# An antibody Fv against a STAS/SEC14 domain-containing protein

Let's begin with our starting design, an antibody Fv that rests loops from both its heavy chain (HC) and its light chain (LC) on a STAS/SEC14 domain-containing protein.

Here is the target: MVNKIPHGTYTLALQGQMVVCDYAGSFNLAGVEALIRDVLALTQHLPRWVLFQRPEPSAAVTFDAVEPMMNGYLAFQQAGCLAVAIVERSFFVHAGKPYRPAALTLEIRIKPDEDELLLWLQEQLHVK

And here is the starting design: VH: EVTLKESGPALVKPTQTLTLTCTFSGFSLDTKNVGVGWIRQPPGKALEWLANIYKKDFKIYNPSLKNRLTISKDTSKNQVVLTMTNMDPVDTATYYCARLTGNTFDVWGQGTMVTVSS VL: DIQMTQSPSSLSASVGDRVTITCLASEDVIDYLAWYQQKPGKAPKLLIYAADTLESGVPSRFSGSGSGTDYTLTISSLQPEDFATYYCQQSMNLLLTFGGGTKVEIK

Co-folded model of the target and the binder:
């Protein structure tokens, strides 16, 4: 049964108002939907939060999950997400750029330097 | 009816850049989940995927050839263009363009043979 | 990237035979698997996508099965027009790879 069994692995940790997501492997549509639901459940009592994505090099996405993944960021924005940082460690971290929703205004920052991204996320939490 | 046709030179010298044009009809590259891809096949050998392009310039390249390939489209002319730099005799192949529905090639052009020799 | 190993590389069969062709992926492709037929001098033709779904107009003697890393194309009763080379192709992670092909020849 294609697309019903989640594929892709992740762990979520909440460090104050920062969700840290470590992830690996290829995410199908069900996997992306599961990750989105779990992030929203984890942050449902937080009016303001940030997301820190740390892929392993294997992390990827199926074709049919690219646009739903980008729509997930819009759901995060509506739920209080101020900023998203992604460590540039996987070949596929830029795959969604052409499908960015017009209503998405939060910044998604993609850099190889994890410490730079962490500092930036902390600034987003305290500047607003 | 959906059709695709490849055009370009039949003979290219080593080190030159190959430019191939795919002219298609019966569908639009502005449609979700619809794209055009390029595949090649050396004589007597297996198929090798080269690159795909979808709406909003969503592009994917075969990583082993990424530095040599550029794919672009002109939606007003129903054309997709592939360029491949630094051609070598091992790149001698039939080059196909094909319509993607999702990530599968459901309609193919007839192919164009490209020979790379001095 | 994901490597696809087809077996056998060639086979000989008679009209009416049941033919099976196997495709092995280096990692789970979660049914993002297609099969193509190619006759000499012609472009490939899509037969099956999503592991087991027949493309429109493909005869019902063709079927696809399998899951995970192991996939099979079956021709239940080989016809004269089925002598061709068959290719599998994975499309799981945006990077498409084809198998090496299986040539089906007249015995």
């Amino acid at each position: 049964m294609v697309n019903k069994i989640p594929h892709g692995t992740y762990t979520l940790a909440l460090q104050g108002q920062m969700v840290v997501c470590d992830y690996a492997g290829s995410f199908n549509l069900a996997g992306v939907e599961a990750l989105i639901r779990d992030v929203l459940a984890l942050t449902q009592h937080l009016p303001r939060w940030v997301l820190f994505q740390r892929p392993e090099p294997s992390a990827a996405v199926t074709f049919d999950a690219v646009e739903p993944m980008m729509n997930g960021y819009l759901a995060f924005q509506q739920a209080g997400c101020l900023a998203v940082a992604i460590v540039e460690r996987s070949f596929f971290v830029h795959a969604g750029k052409p499908y960015r929703p017009a209503a998405l205004t939060l910044e998604i920052r993609i850099k190889p330097d994890e410490d730079e991204l962490l500092l930036w996320l902390q600034e987003q939490l305290h500047v607003k | 009816e959906v059709t695709l046709k490849e055009s370009g030179p039949a003979l290219v010298k080593p080190t030159q850049t190959l430019t191939l044009t795919c002219t298609f009809s019966g569908f639009s590259l502005d449609t979700k989940n619809v794209g055009v891809g390029w595949i090649r096949q050396p004589p007597g050998k297996a198929l090798e995927w080269l690159a795909n392009i979808y709406k909003k310039d969503f592009k994917i390249y075969n990583p082993s050839l990424k530095n040599r390939l550029t794919i672009s489209k002109d939606t007003s002319k129903n054309q997709v263009v592939l360029t491949m730099t630094n051609m070598d005799p091992v790149d001698t192949a039939t080059y196909y363009c094909a319509r993607l529905t999702g990530n599968t090639f459901d309609v193919w052009g007839q192919g164009t043979m490209v020979t790379v020799s001095s | 990237d994901i490597q696809m190993t087809q077996s056998p590389s060639s086979l000989s069969a008679s009209v009416g035979d049941r033919v099976t062709i196997t495709c092995l992926a280096s990692e789970d492709v979660i049914d993002y698997l297609a099969w193509y037929q190619q006759k000499p001098g012609k472009a490939p033709k899509l037969l099956i996508y999503a592991a087991d779904t027949l493309e429109s107009g493909v005869p019902s003697r063709f079927s696809g099965s399998g899951s995970g890393t192991d996939y099979t194309l079956t021709i239940s009763s080989l016809q004269p027009e089925d002598f061709a080379t068959y290719y599998c192709q994975q499309s799981m992670n945006l990077l498409l790879t084809f198998g090496g092909g299986t040539k089906v020849e007249i015995k």

However believable they look, all the structures and binding effects here are computed, not measured. Numbering runs sequentially along each chain, and residues without an HC or LC label belong to the target.

The heavy chain sits over the target's F63, V66, P98 and Y99. The light chain's first CDR loop reaches H7, N28 and T62, while its third covers S26, F91 and F92.

## Trial 1: HC N33I and LC Y32V

We start with paired replacements. HC N33 rests on F63, while LC Y32 touches V2 and T62 and hydrogen-bonds to D64. The affinity prediction is a steep decline from the running best, our starting design. The variant has no reliable modelled pose, so we can't say which replacement is responsible.

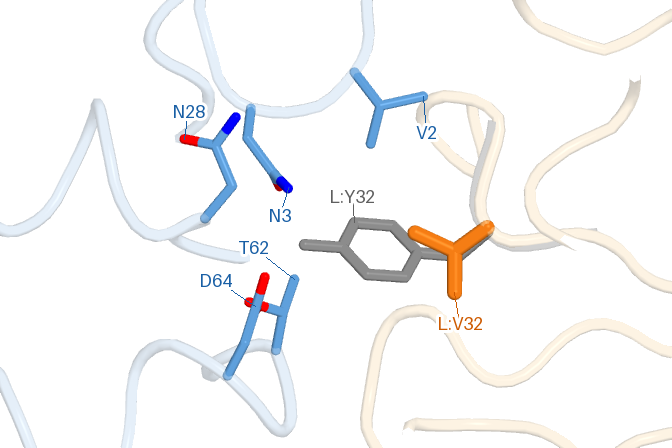
LC Y32V is overlaid on the earlier pose, old side chain gray and new orange, with target V2, N3, N28, T62 and D64 in blue. Throughout, dashed lines are the polar contacts of just the one model drawn; the text goes by what most predictions agree on, which may be fewer bonds.

## Trial 2: HC K55R

HC K55, in CDR-H2, lies against Y99. Introducing arginine is predicted to raise binding, and we carry it forward. It keeps Y99 and adds a salt bridge to E67, probably because its longer, forked side chain reaches that carboxylate more easily.

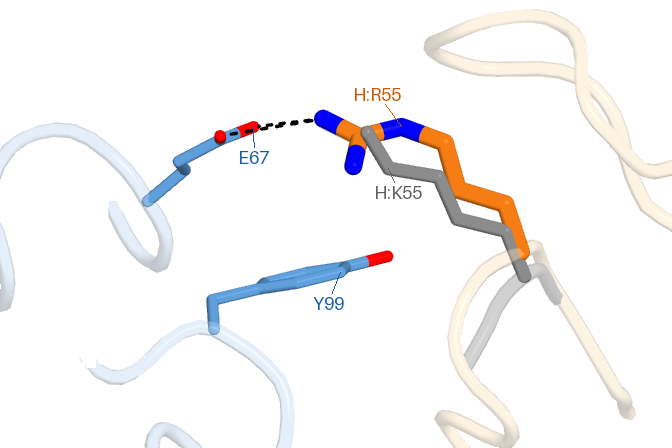
HC K55R appears with target E67 and Y99.

## Trial 3: LC Y32E and LC A50V

LC Y32 contacts T62 and hydrogen-bonds to D64, and LC A50 touches M1. Here's the takeaway: predicted binding improves, so both replacements stay.

The glutamate keeps T62 but sits near the like-charged D64, and the valine only grazes K4. Neither explains the gain. Two new backbone hydrogen bonds might, from HC R55 to Y99 and LC M92 to S26, though we can't credit either replacement alone.

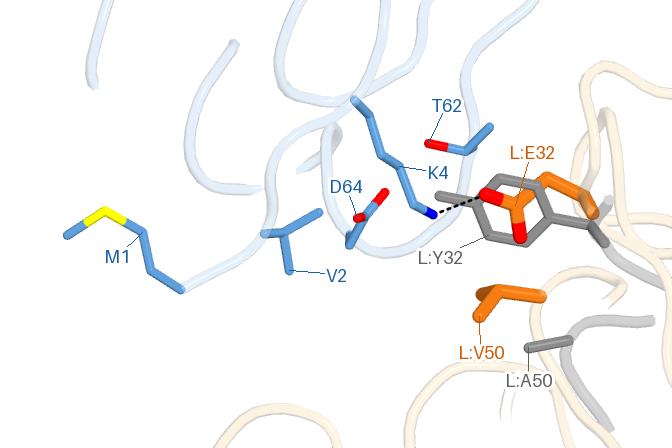
LC Y32E and LC A50V appear with target M1, V2, K4, T62 and D64.

## Trial 4: HC D57M

HC D57 just brushes P98. Computed against the running best, methionine is strongly negative for binding. It brushes P98 too, so the contacts offer no explanation. Perhaps the aspartate helps shape CDR-H2.

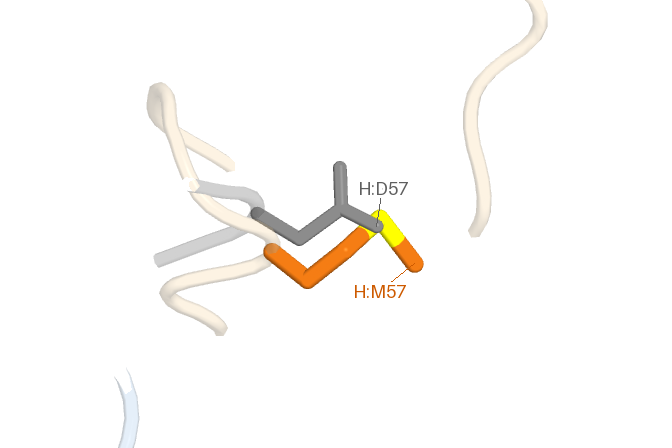
HC D57M has no target residue near enough to draw.

## Trial 5: HC K56F

HC K56 leans on Y99. Predicted affinity with phenylalanine shows a decline from the running best. The ring still meets Y99, but HC R55 loses its packing and backbone hydrogen bond there, and HC F58 loses V66. The ring seems to displace its neighbours.

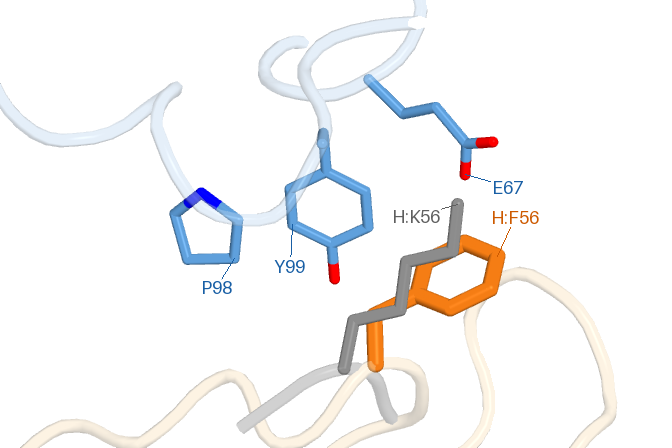
HC K56F is shown with target E67, P98 and Y99.

## Trial 6: LC I30V

LC I30 spans H7 and S26. Introducing valine is expected to lower binding. One carbon shorter, it reaches only H7, and LC M92 loses its backbone hydrogen bond to S26. That extra carbon may steady this edge of the interface.

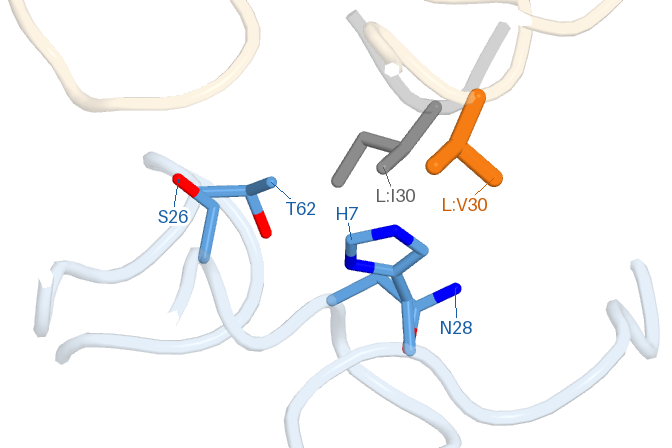
LC I30V is shown with target H7, S26, N28 and T62.

## Trial 7: HC Y54V

HC Y54 presses against F63, on a target helix. The takeaway for valine: modelled binding deteriorates sharply. It touches Y99 instead, and HC N33 also leaves F63. HC N52, HC I60 and HC L100 gain contact with F63, but apparently can't substitute for an aromatic ring.

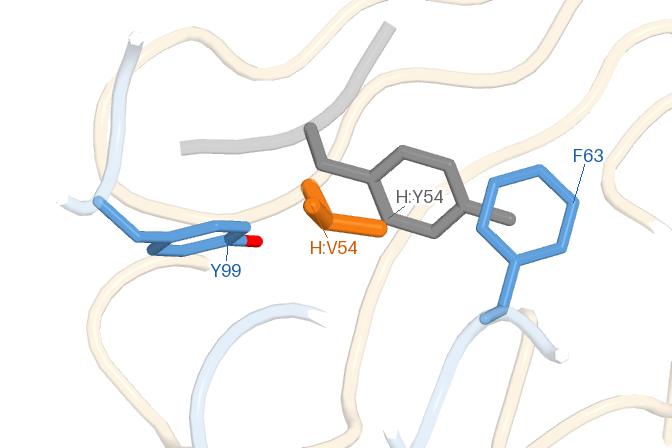
Here is HC Y54V with target F63 and Y99.

## Trial 8: LC V50E and LC N93Y

LC V50 grazes K4, and LC N93 rests on F92. Against the running best, the computed outcome is strongly negative for binding. The glutamate finds no stable partner, the tyrosine spreads over S26, A60 and F92, and HC R55 loses its backbone hydrogen bond to Y99. Either replacement could be responsible, but notice that a broader footprint guarantees nothing.

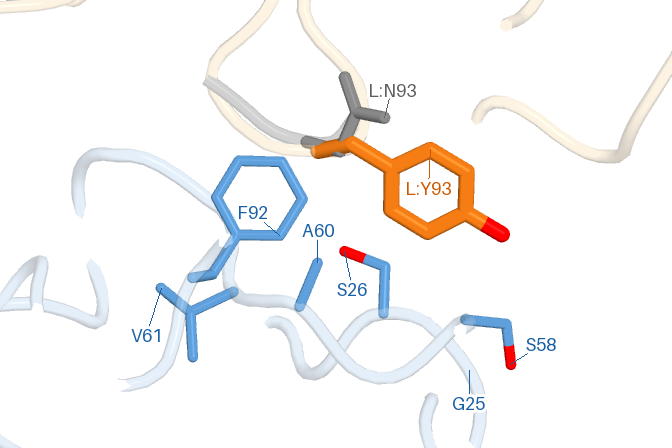
Here is LC N93Y with target residues including S26, A60 and F92.

## Trial 9: LC E32H

LC E32 touches T62, close to the negative D64. The affinity prediction for histidine is a large decline from the running best. It makes no lasting target contact, and LC M92's hydrogen bond to S26 disappears. Those losses may outweigh any relief from charge repulsion.

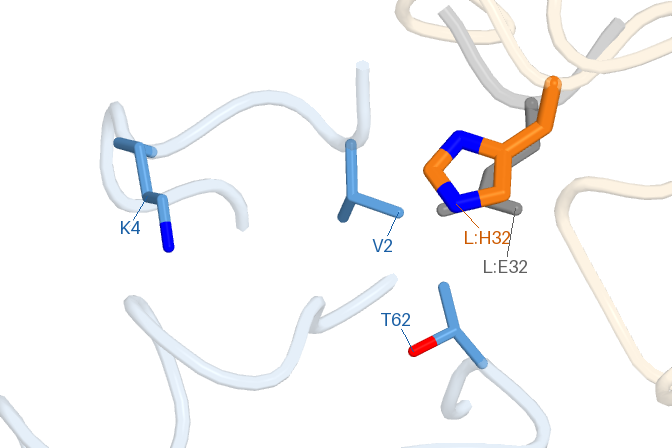
LC E32H appears with target V2, K4 and T62.

## Trial 10: LC V50W and LC N93T

Again, LC V50 skims K4 and LC N93 contacts F92. Introducing this pair is predicted to lower binding greatly. Tryptophan reaches M1, while threonine gives up F92 and merely brushes S26, A60 and V61. LC M92's hydrogen bond to S26 also goes. Both losses plausibly matter, though we can't separate the replacements.

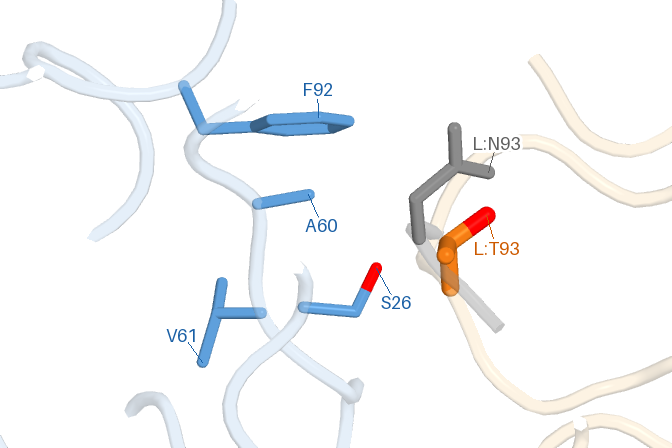
LC N93T appears with target S26, A60, V61 and F92.

## Trial 11: HC G102L

HC G102, in CDR-H3, hardly meets F63. Our takeaway for leucine: predicted binding deteriorates. It only skims F63 and D64, while LC E32 loses T62 and LC M92 loses its hydrogen bond to S26. The added bulk may nudge the light chain out of position.

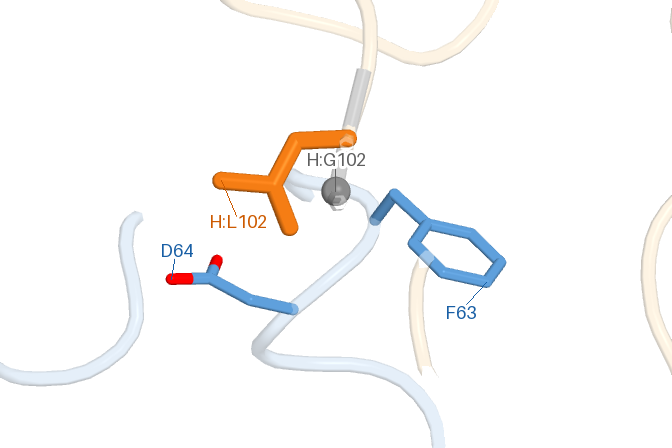
HC G102L is shown with target F63 and D64.

## Trial 12: LC V50D

LC V50 makes only glancing contact with K4. Computed against the running best, aspartate is negative for binding. It forms no steady contact, even with that lysine. LC E32 loses T62 and the S26 hydrogen bond goes, possibly because a second acid near LC E32 unsettles the loops.

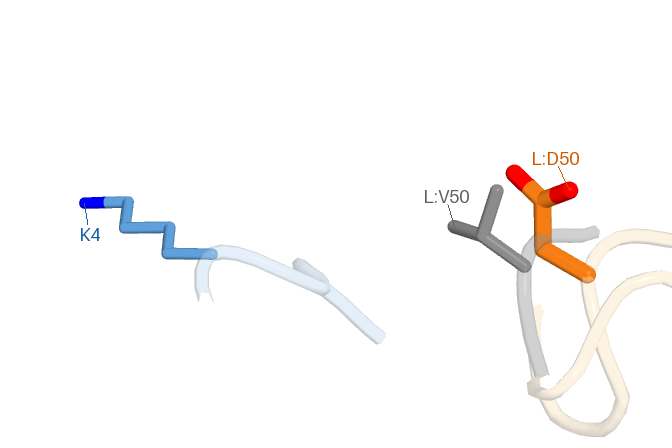
LC V50D is shown with target K4.

## Trial 13: HC F58W

HC F58 nestles among F63, V66, A95, P98 and Y99. With tryptophan, predicted affinity declines from the running best. The larger ring trades A95 for G96, and LC E32 comes off T62. This hydrophobic patch appears better sized for phenylalanine.

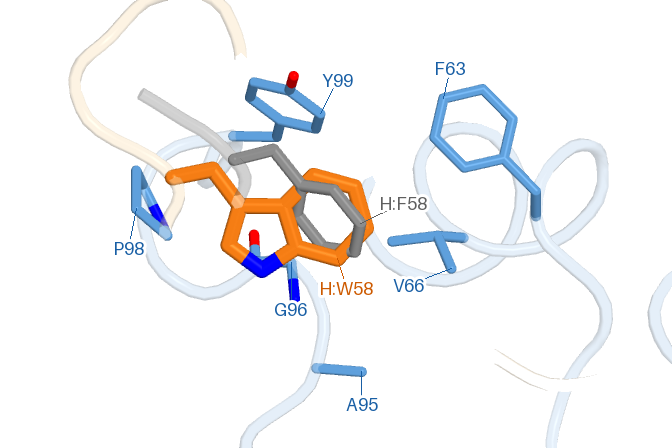
Here is HC F58W with target F63, V66, A95, G96, P98 and Y99.

## Trial 14: LC M92A

LC M92 lies against S26 and makes a backbone hydrogen bond to it. Introducing alanine is expected to raise binding, and this becomes the running best. The hydrogen bond survives, although the packing goes and HC N33 leaves F63. Lost contacts don't explain a gain, but a long, flexible methionine may cost more to hold still than it contributes.

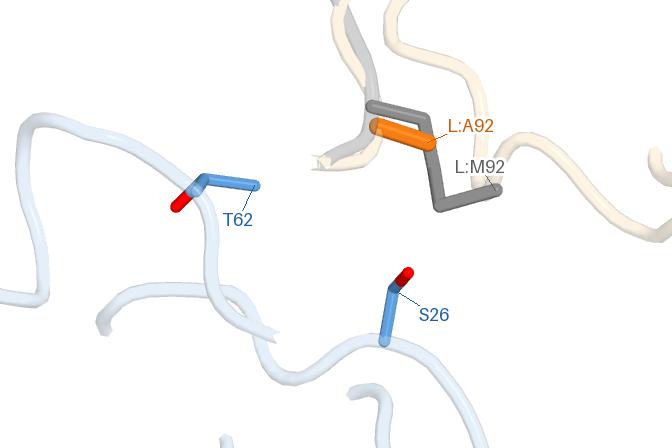
Here is LC M92A with target S26 and T62.

## Trial 15: LC A92S

LC A92 has just that backbone hydrogen bond to S26. The takeaway for serine: predicted binding holds steady, so we keep alanine. The bond persists and LC I30 picks up N28. Either small side chain seems to fit.

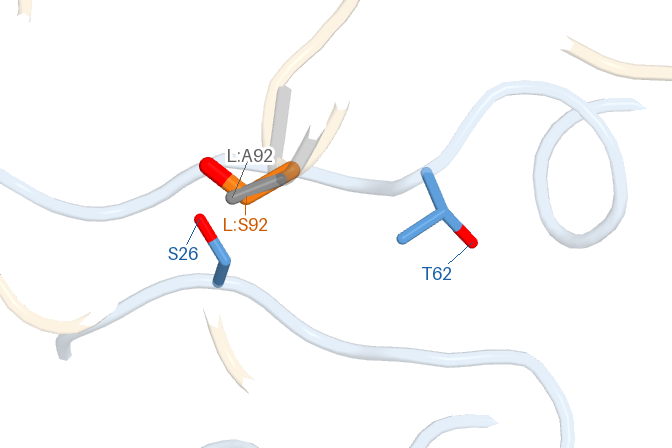
LC A92S appears with target S26 and T62.

## Trial 16: HC K56V

HC K56 still rests on Y99. Against the running best, valine computes as negative for binding. It touches both P98 and Y99, but HC R55 loses its backbone hydrogen bond and HC F58 loses V66. Phenylalanine brings those losses too, suggesting that lysine better preserves the loop's fit.

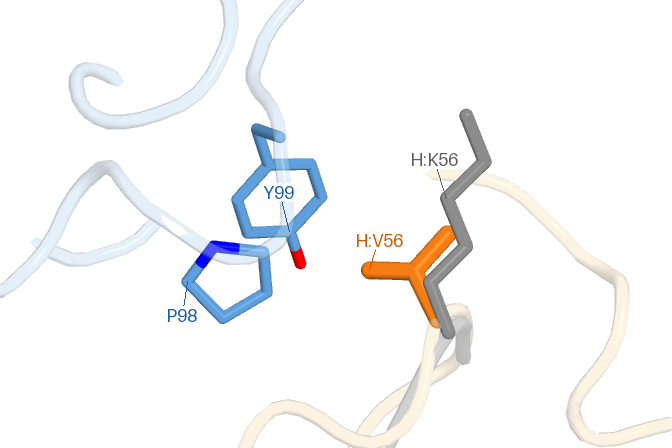
HC K56V appears with target P98 and Y99.

## Trial 17: HC R55W and LC L95F

HC R55 pairs with E67 and holds Y99, while LC L95 covers F91 and F92. The affinity prediction is a decline from the running best. Tryptophan keeps Y99 and adds F63, and phenylalanine keeps both of the leucine's partners. Losing the arginine's salt bridge may hurt even though HC K32 now pairs with E67, but either bulkier side chain could also fit poorly.

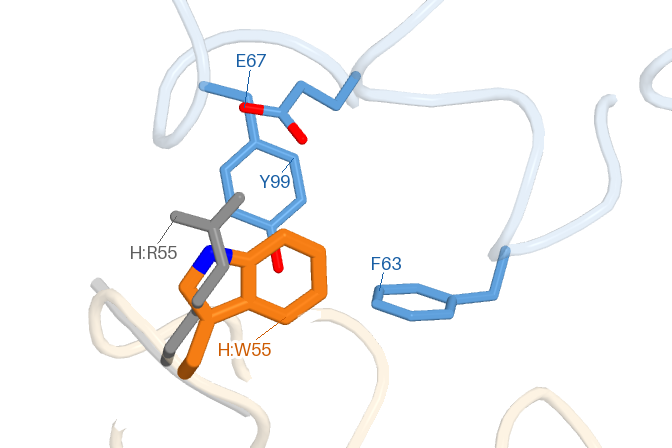
HC R55W is shown with target F63, E67 and Y99.

## What this target wants

The overall best design comes from trial 14. It carries HC K55R, LC Y32E, LC A50V and LC M92A, and is predicted to bind far better than the start.

Here is its sequence: VH: EVTLKESGPALVKPTQTLTLTCTFSGFSLDTKNVGVGWIRQPPGKALEWLANIYRKDFKIYNPSLKNRLTISKDTSKNQVVLTMTNMDPVDTATYYCARLTGNTFDVWGQGTMVTVSS VL: DIQMTQSPSSLSASVGDRVTITCLASEDVIDELAWYQQKPGKAPKLLIYVADTLESGVPSRFSGSGSGTDYTLTISSLQPEDFATYYCQQSANLLLTFGGGTKVEIK

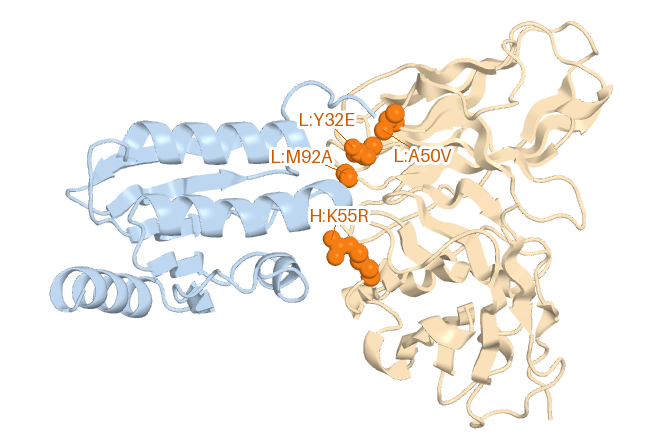
The whole final complex shows the target in pale blue and the binder in pale orange, with side chains changed from the start as orange spheres.

So what do the predictions favor? In the heavy chain, they favor aromatic rings on the target's hydrophobic surface: HC Y54 on F63, and HC F58 among F63, V66, P98 and Y99. Beside these, they prefer HC R55 bridging to E67, HC K56 along Y99, and HC D57 despite its minimal contact.

In the light chain, they favor LC I30 across H7 and S26, LC E32 on T62 in the company of LC V50, and alanine or serine at LC 92. LC N93, LC L94 and LC L95 cover the patch around F92, though none is varied alone.

They argue against hydrophobic replacements at HC 56 and HC 57, a small side chain at HC 54, extra bulk at HC 58 or HC 102, and aspartate at LC 50. And watch the backbone hydrogen bonds to Y99 and S26, because many variants with weaker predicted binding lose one, even as they gain contacts elsewhere.